# Recognition of a Psychrobacter DUF5348 protein by an antibody Fv

The target is a DUF5348 domain-containing protein from Psychrobacter: MIKSGDKLICTCGNDFFIEGSVYTVGSIISDKFFQINVGANDEYWYATKDSEGIYVRFNEEDHLVNDAFFALLKHQC

The starting binder is an antibody Fv: VH: QVQLQESGPGLVKPSQTLSLTCSFSGFSLSDETAGAGWIRQPSGKGLEWLAHIFPDEITNYNPSLKSRLTISKDTSKNQVSLKITSVTAADTAVYFCAHGTISRKYLTYWGQGTLVTVSS VL: DIQMTQSTSSLSASVGDRVTITCRASQSISKTLNWYQQKPGKAVKLLIYYTNRLRSGVPSRFSGSGSGTDYTLTISSLQQEDFATYFCQQKSSNSSTFGQGTKLEIK

This is the structural model for those sequences.
């Protein structure tokens, strides 16, 4: 279960999320939706967690912009 | 075909509550990502965003108007509503509803707008 | 709050001209800048999303660019049907701000 403060690594990026970069989970909205924080100005996107994984939807029917995908970083040892 | 249709009172007296309804066809507001918003345009002026509503009752309001605005949805009727309390002549505008999804930061489909005039 | 300024309220041009409409943010934004076309009596139409992504079905003569505070919509060869009012929009996390619009008039 995703919690506020969890760290996500971008596994597939685009102009807005950089592959390999780490992002922080903001507010949890529901089992499906949560905020993913970007930058220092309290900006965020709504991210989705479902059977496709953890992602922010960007694509349109024309497929000009890739969706961003993320993986939960494991606990530090 | 996604279509949005605004419905409103046409004329409202000062100090009353303005109620607007947006009816959707070609998609369902019970869709897990579906959202809607309201934008207004006074005559000869620009567009002013008022509010959005998304799944799980996620709502956002224009901060300058927040105390007077209530957005709600009725998924069984496939409708979104906006109420504006204590109206004045400054609330005279064409009111648009528009559709977007929770994960995207743009408005894909708009209605044609409905004029609301606040006058005695 | 972020303010969006379209410094030109009205612009006259001829069919075939290259037209540029500008939009400036009061502070740097993350390219979540969209362009809309408004014609009288019609639903507002999304043209370009996220600075430079052309919506499906929009003619390729439309393009967008920009970064930081400065954003532009370009029509490479103006057509008769392009006379309209054009709005930029910045969508932040909790709010949305439109520019005041630029009315494009055909000479």
């Amino acid at each position: 279960m995703i919690k506020s403060g969890d760290k996500l690594i971008c596994t597939c990026g685009n102009d807005f999320f950089i592959e390999g970069s780490v992002y922080t989970v903001g507010s949890i909205i529901s089992d499906k939706f949560f905020q993913i924080n970007v930058g220092a100005n309290d900006e965020y996107w709504y991210a989705t967690k479902d059977s496709e994984g953890i992602y922010v939807r960007f694509n349109e029917e024309d497929h000009l912009v890739n969706d961003a995908f993320f993986a939960l970083l494991k606990h530090q040892c | 075909q996604v279509q949005l249709q605004e419905s409103g009172p046409g004329l409202v007296k000062p100090s009353q509550t303005l109620s607007l309804t947006c009816s959707f066809s070609g998609f369902s507001l019970s869709d897990e990502t579906a959202g809607a918003g309201w934008i207004r345009q006074p005559s000869g002026k620009g567009l002013e965003w008022l509010a959005h509503i998304f799944p799980d009752e996620i709502t956002n309001y224009n901060p300058s108007l927040k105390s007077r605005l209530t957005i709600s949805k009725d998924t069984s009727k496939n409708q979104v509503s906006l109420k504006i309390t204590s109206v004045t002549a400054a609330d005279t505008a064409v009111y648009f509803c528009a559709h977007g999804t929770i994960s995207r930061k743009y408005l894909t489909y708009w209605g044609q707008g409905t004029l609301v005039t606040v006058s005695s | 709050d972020i303010q969006m300024t379209q410094s030109t309220s009205s612009l006259s041009a001829s069919v075939g001209d290259r037209v540029t409409i500008t939009c400036r943010a009061s502070q740097s934004i993350s390219k979540t800048l969209n362009w809309y076309q408004q014609k009288p009596g019609k639903a507002v139409k999304l043209l370009i999303y996220y600075t430079n992504r052309l919506r499906s079905g929009v003619p390729s003569r439309f393009s967008g660019s920009g970064s930081g505070t400065d954003y532009t919509l370009t029509i490479s060869s103006l057509q008769q049907e392009d006379f309209a009012t054009y709005f930029c929009q910045q969508k932040s996390s909790n709010s949305s701000t439109f520019g005041q619009g630029t009315k494009l008039e055909i000479k």

The target site combines an aromatic surface, formed by F33, Y44, W45 and Y46 in strands and F16 and F58 in loops, with acidic loop residues including D15, E43, E60 and D62. K32 and R57 add positive charge, and I29, L64 and V65 offer aliphatic surface.

Binder residues are always marked heavy or light, and unmarked residues belong to the target. Numbering is sequential along each chain. All structures are computed, and every statement about binding rests on a predicted score for the interface, not on a measurement. Each trial alters the best design so far, called the parent sequence, and its changes are carried forward only where stated.

## 1. Heavy E32Q

Heavy E32, in CDR-H1, lies against K32 and forms a salt bridge with it. With glutamine here, the design is predicted to bind about as well as the parent sequence. The amide stays against K32 and hydrogen-bonds to it, suggesting that a neutral polar partner suffices.

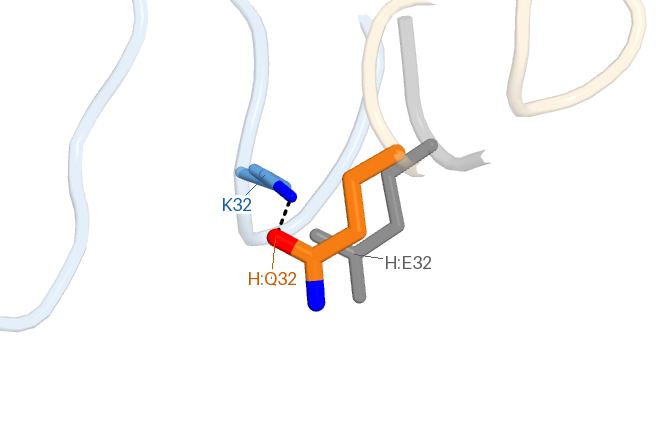
Heavy E32Q beside K32, with the old side chain gray, the new one orange and the target's residues blue. Dashes in these pictures mark polar contacts in a single prediction; some don't hold up in repeat predictions, and the text doesn't count them.

## 2. Heavy D56Q and light Y50V

Heavy D56, in CDR-H2, hydrogen-bonds to S30, while light Y50, in CDR-L2, rests against F16, W45 and F58. Together the changes are predicted to diminish binding sharply.

The glutamine keeps the bond to S30, but the valine no longer reaches F58. Heavy R104 also loses its bond to the N59 backbone, and heavy K105 its salt bridge with E43. A small branched side chain probably fills the aromatic cluster poorly, although neither change is tested alone.

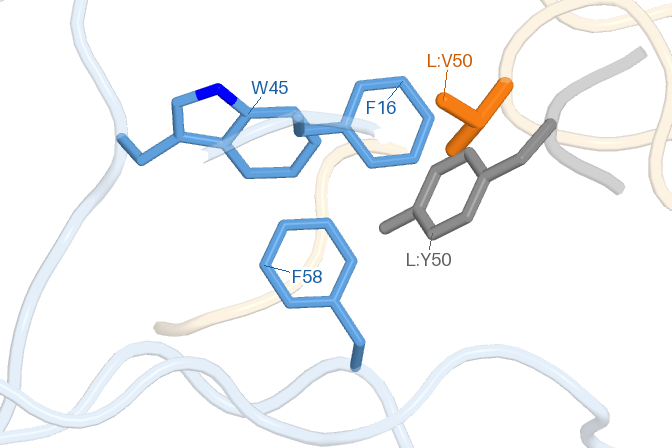
Light Y50V with F16, W45 and F58.

## 3. Heavy S103I

Heavy S103, in CDR-H3, sits against R57. The isoleucine variant is level with the parent sequence by the score. Its larger side chain meets F33 and Y46 instead, while CDR-H2 loses contacts with I29 and S30. The gains and losses may cancel.

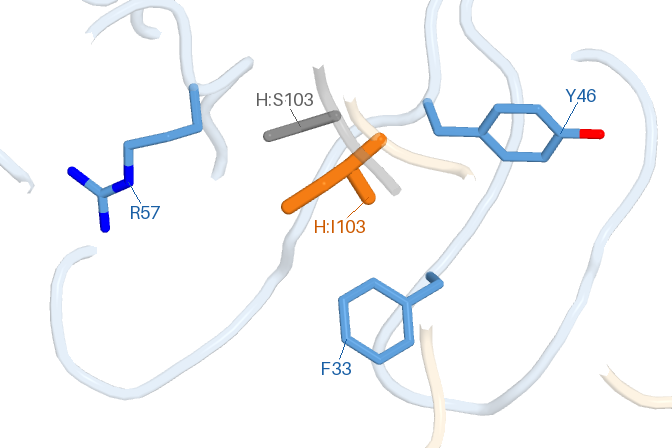
Heavy S103I with F33, Y46 and R57.

## 4. Light R53Y

Light R53, in CDR-L2, forms a salt bridge with D15 and touches V65. Tyrosine makes a better predicted binder, which becomes the parent sequence.

The new residue hydrogen-bonds to D15 and covers both L64 and V65. An uncharged side chain may suit this partly nonpolar spot better than arginine, whose charge is costly to withdraw from water.

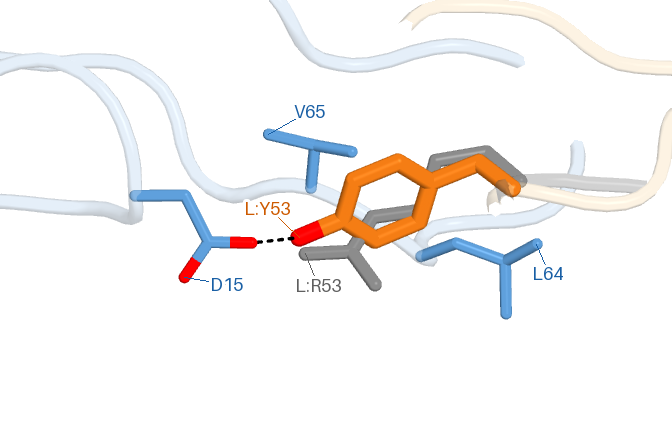
Light R53Y with D15, L64 and V65.

## 5. Light S30I and light S92G

Light S30, in CDR-L1, only grazes F16, and light S92, in CDR-L3, is similarly peripheral to E43. Predicted binding is essentially unchanged. Both new residues merely brush E43, so these side chains probably contribute little.

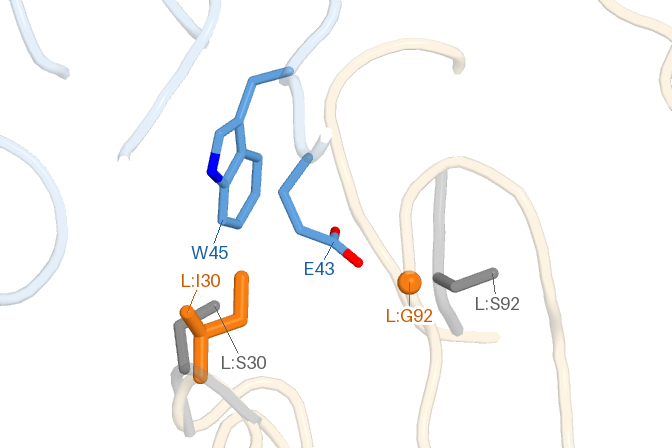
Light S30I and light S92G with E43 and W45.

## 6. Heavy S103I and light Y49H

In this parent sequence, heavy S103 touches R57 and hydrogen-bonds to its backbone. Light Y49, a framework residue, hydrogen-bonds to D62. The variant is predicted to bind worse.

Histidine preserves the bond to D62, while isoleucine stays against R57 without the backbone bond. The bonds from heavy D56 to S30 and heavy R104 to N59 also disappear. These losses may explain the result, but it cannot be assigned to either change.

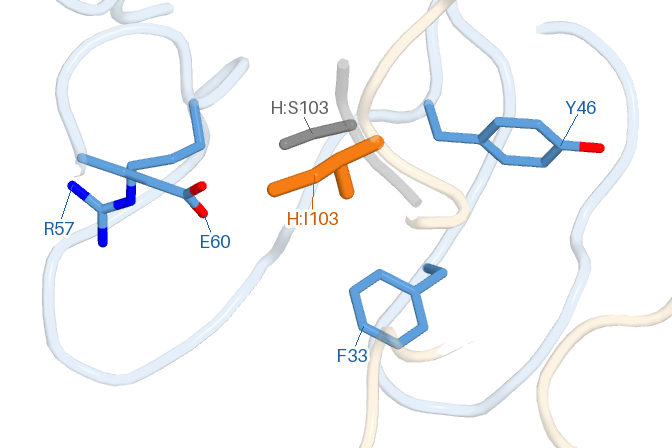
Heavy S103I with F33, Y46, R57 and E60.

## 7. Heavy I58M and light Q27H

Heavy I58, in CDR-H2, lies against I29 and Y46, and light Q27, in CDR-L1, scarcely reaches N41. The pair is neither superior nor inferior by the score. Methionine covers the same residues and histidine finds no lasting partner. Either nonpolar side chain appears adequate at heavy position 58.

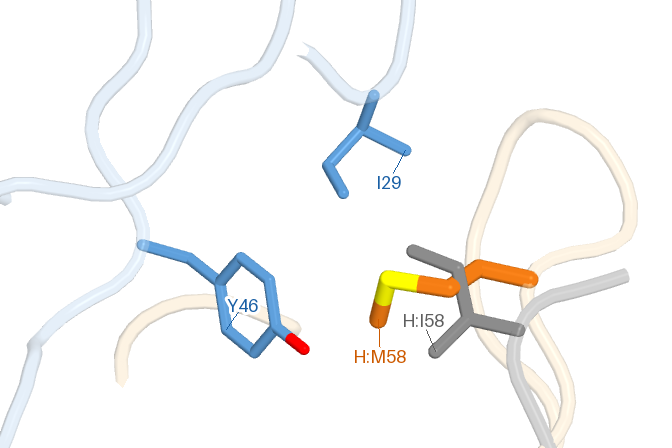
Heavy I58M with I29 and Y46.

## 8. Light S93G and light N94D

In CDR-L3, light S93 nestles against E43 and Y44 and hydrogen-bonds to both, whereas light N94 now only skims Y44. The changes are predicted to boost binding, and both enter the parent sequence.

Glycine keeps only faint contacts, but the aspartate bonds to Y44 through both backbone and side chain. Glycine's flexibility may let its neighbor settle into place, though their separate contributions are unknown.

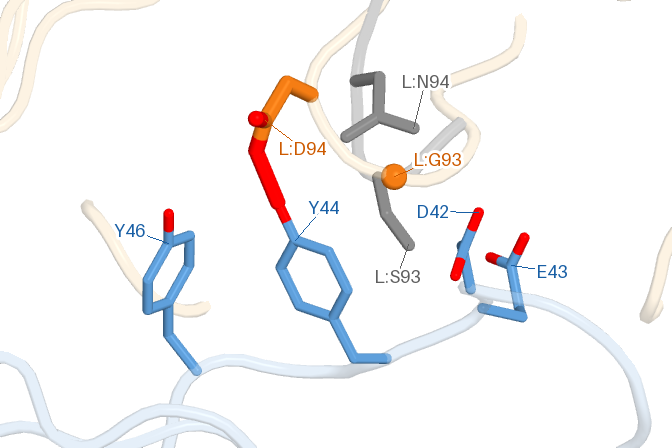
Light S93G and light N94D with D42, E43, Y44 and Y46.

## 9. Heavy R104L

Heavy R104, in CDR-H3, lies along E60, forms a salt bridge with it and hydrogen-bonds to the N59 backbone. Leucine gives a far poorer predicted binder.

It makes no stable target contact, and neighboring heavy S103 lets go of R57. This single change suggests that arginine's reach, charge and hydrogen-bond donors anchor CDR-H3 to this target loop.

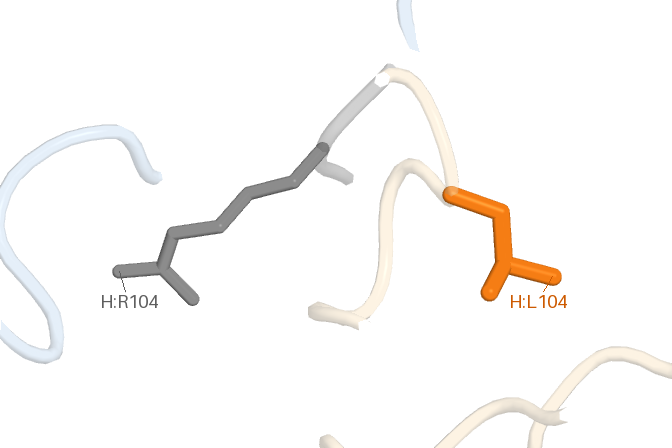
Heavy R104L, with the old binder superimposed on the new pose.

## 10. Heavy R104L and light T32I

The arginine that holds N59 and E60 is replaced again, now along with light T32, a CDR-L1 residue touching W45. By the score, the result is greatly inferior.

Isoleucine keeps the W45 contact, and leucine again finds no partner. New contacts with Y46 and D62 form elsewhere, but apparently cannot make up for the arginine.

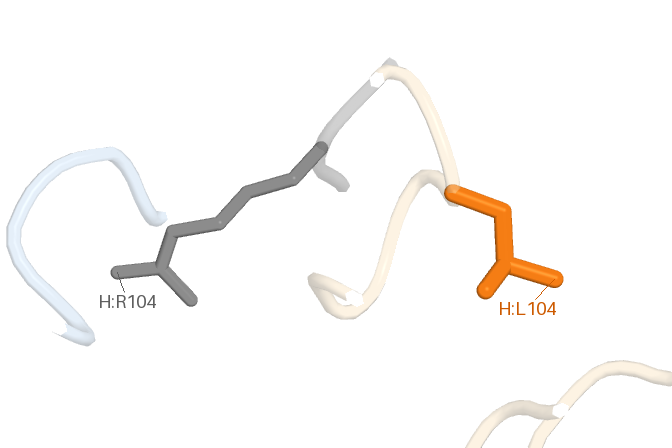
Heavy R104L, with the old binder overlaid on this variant's pose.

## 11. Light Y49N and light Y53G

Light Y49 rests on E60 and bonds to D62, while light Y53 bonds to D15 and covers L64 and V65. Without the two rings, the design is predicted to bind about equally well.

Asparagine just reaches H63, and glycine has no persistent contact. A new salt bridge from light R55 to E60 may compensate. The result also raises the possibility that trial 4 owes as much to removing arginine as to adding tyrosine.

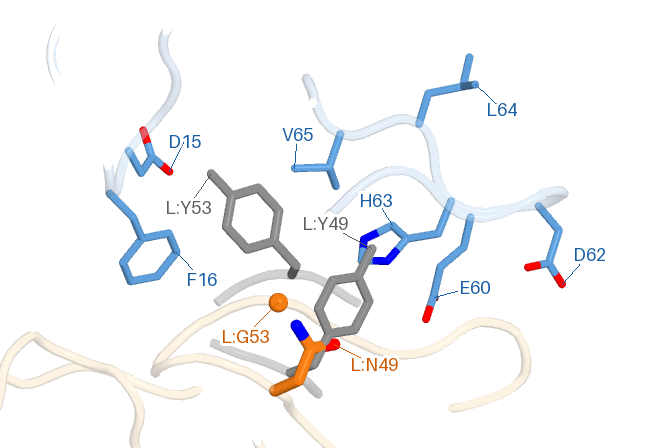
Light Y49N and light Y53G with D15, E60, D62, H63, L64 and V65.

## 12. Light S30G

Light S30 makes only glancing contact with F16. Removing its side chain leaves predicted binding about the same. Glycine grazes F16 too, and light G93 gains a backbone bond to E43. As in trial 5, the position appears tolerant.

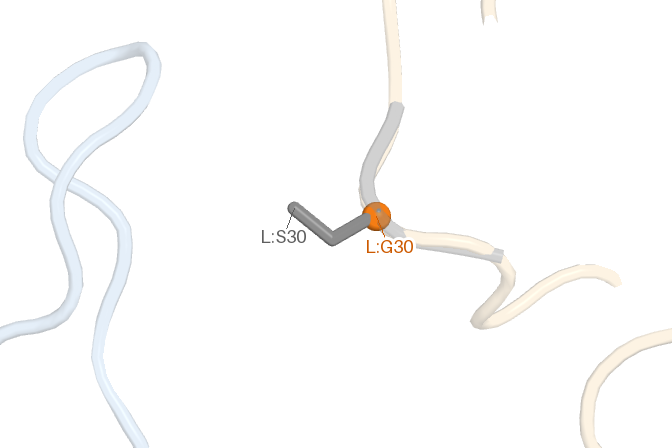
Close-up of light S30G.

## 13. Heavy Y106D and light Y49D

Heavy Y106, in CDR-H3, hydrogen-bonds to E60, and light Y49 contacts E60 and D62. With aspartate at both positions, the Fv is predicted to bind far worse.

Heavy D106 has no steady partner, and light D49 lies against L64. Heavy R104 loses its bond to N59, and heavy K105 leaves W45. Repulsion from the acidic loop is a likely cause, although the effects of the two changes cannot be separated.

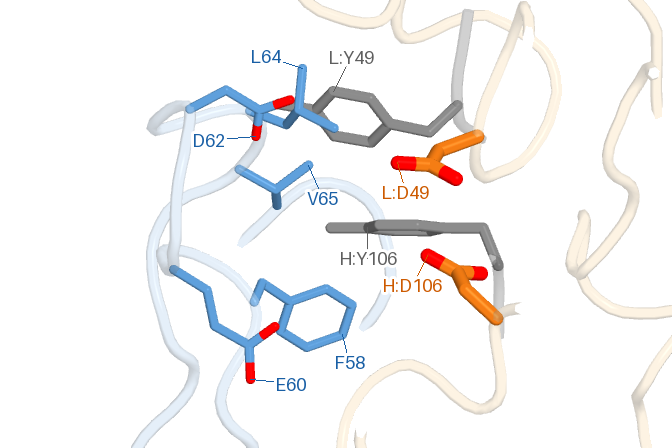
Heavy Y106D and light Y49D with F58, E60, D62, L64 and V65.

## 14. Light Y49K and light G93Y

Light Y49 engages E60 and D62, while light G93 lightly brushes D42, E43 and Y44. This combination is predicted to diminish binding.

Lysine forms salt bridges with E60 and D62, and tyrosine spreads over Y44, W45 and Y46, bonding to the Y46 backbone. However, heavy S103 loses its bond to R57, and light D94 its backbone bond to Y44. The bulky ring may displace CDR-L3, but the contacts alone do not explain the outcome.

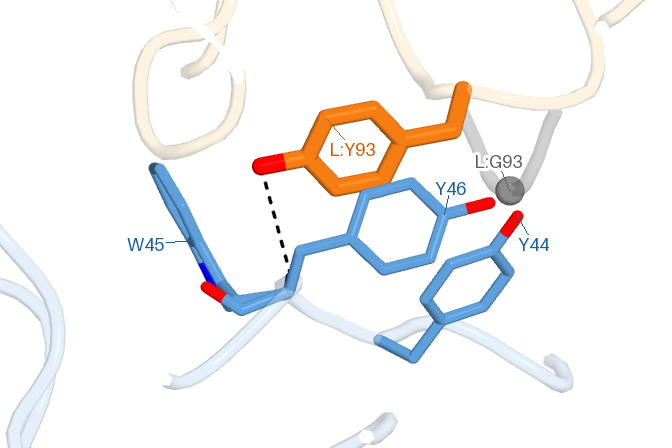
Light G93Y with Y44, W45 and Y46, with the old binder superimposed on the new pose.

## 15. Heavy Y106R and light D94L

Heavy Y106 hydrogen-bonds to E60, and light D94 to Y44. The variant is a much poorer predicted binder.

The new arginine bonds to the F58 backbone and pairs with E60, while heavy R104 loses that salt bridge and sits near the like-charged R57. Leucine gives up the bonds to Y44. Competition between the arginines, the loosened hold on Y44, or both could be responsible.

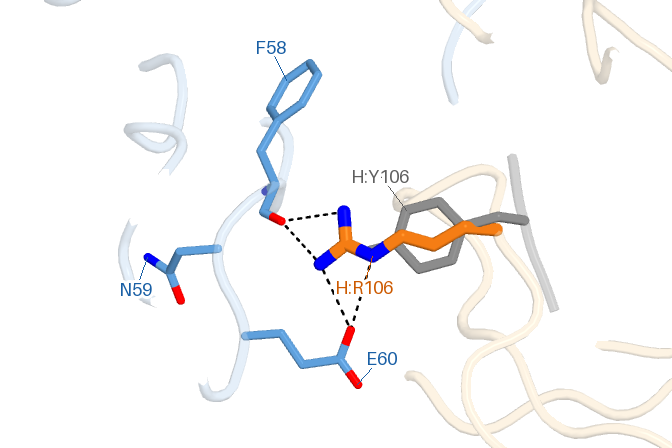
Heavy Y106R with F58, N59 and E60.

## The resulting design

The best design is predicted to bind better than the start and carries light R53Y, light S93G and light N94D: VH: QVQLQESGPGLVKPSQTLSLTCSFSGFSLSDETAGAGWIRQPSGKGLEWLAHIFPDEITNYNPSLKSRLTISKDTSKNQVSLKITSVTAADTAVYFCAHGTISRKYLTYWGQGTLVTVSS VL: DIQMTQSTSSLSASVGDRVTITCRASQSISKTLNWYQQKPGKAVKLLIYYTNYLRSGVPSRFSGSGSGTDYTLTISSLQQEDFATYFCQQKSGDSSTFGQGTKLEIK

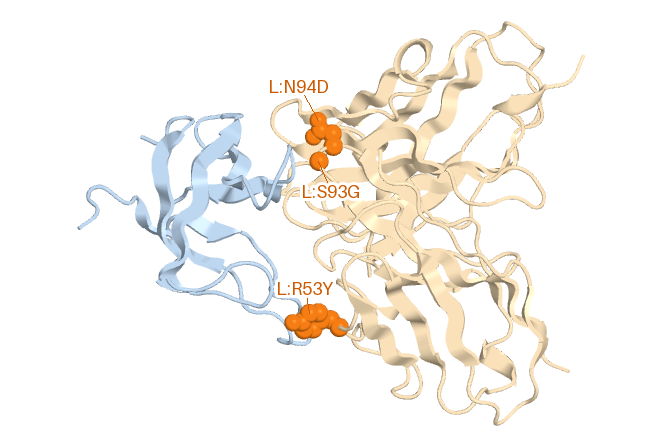
The final complex, with the target pale blue, the binder pale orange and side chains that differ from the start as orange spheres.

## What the target wants

The predictions most clearly favor arginine at heavy position 104, reaching E60 and the N59 backbone. Around it, heavy S103, heavy K105 and heavy Y106 make polar contacts with R57, E43 and E60, respectively. Light Y50 meets F16, W45 and F58, and heavy I102 covers F33 and Y46, though their individual contributions are untested. The predictions also favor an uncharged residue such as tyrosine at light position 53, and the pairing of light G93 with light D94 beside Y44.

Heavy position 32 accepts a neutral amide, heavy position 58 another nonpolar side chain, and light position 30 varied sizes. The predictions disfavor leucine at heavy position 104. On the weaker evidence of paired changes, they also disfavor shrinking light Y50, placing acids near E60 and D62, putting bulky or nonpolar residues at light positions 93 and 94, and adding an arginine that competes for E60.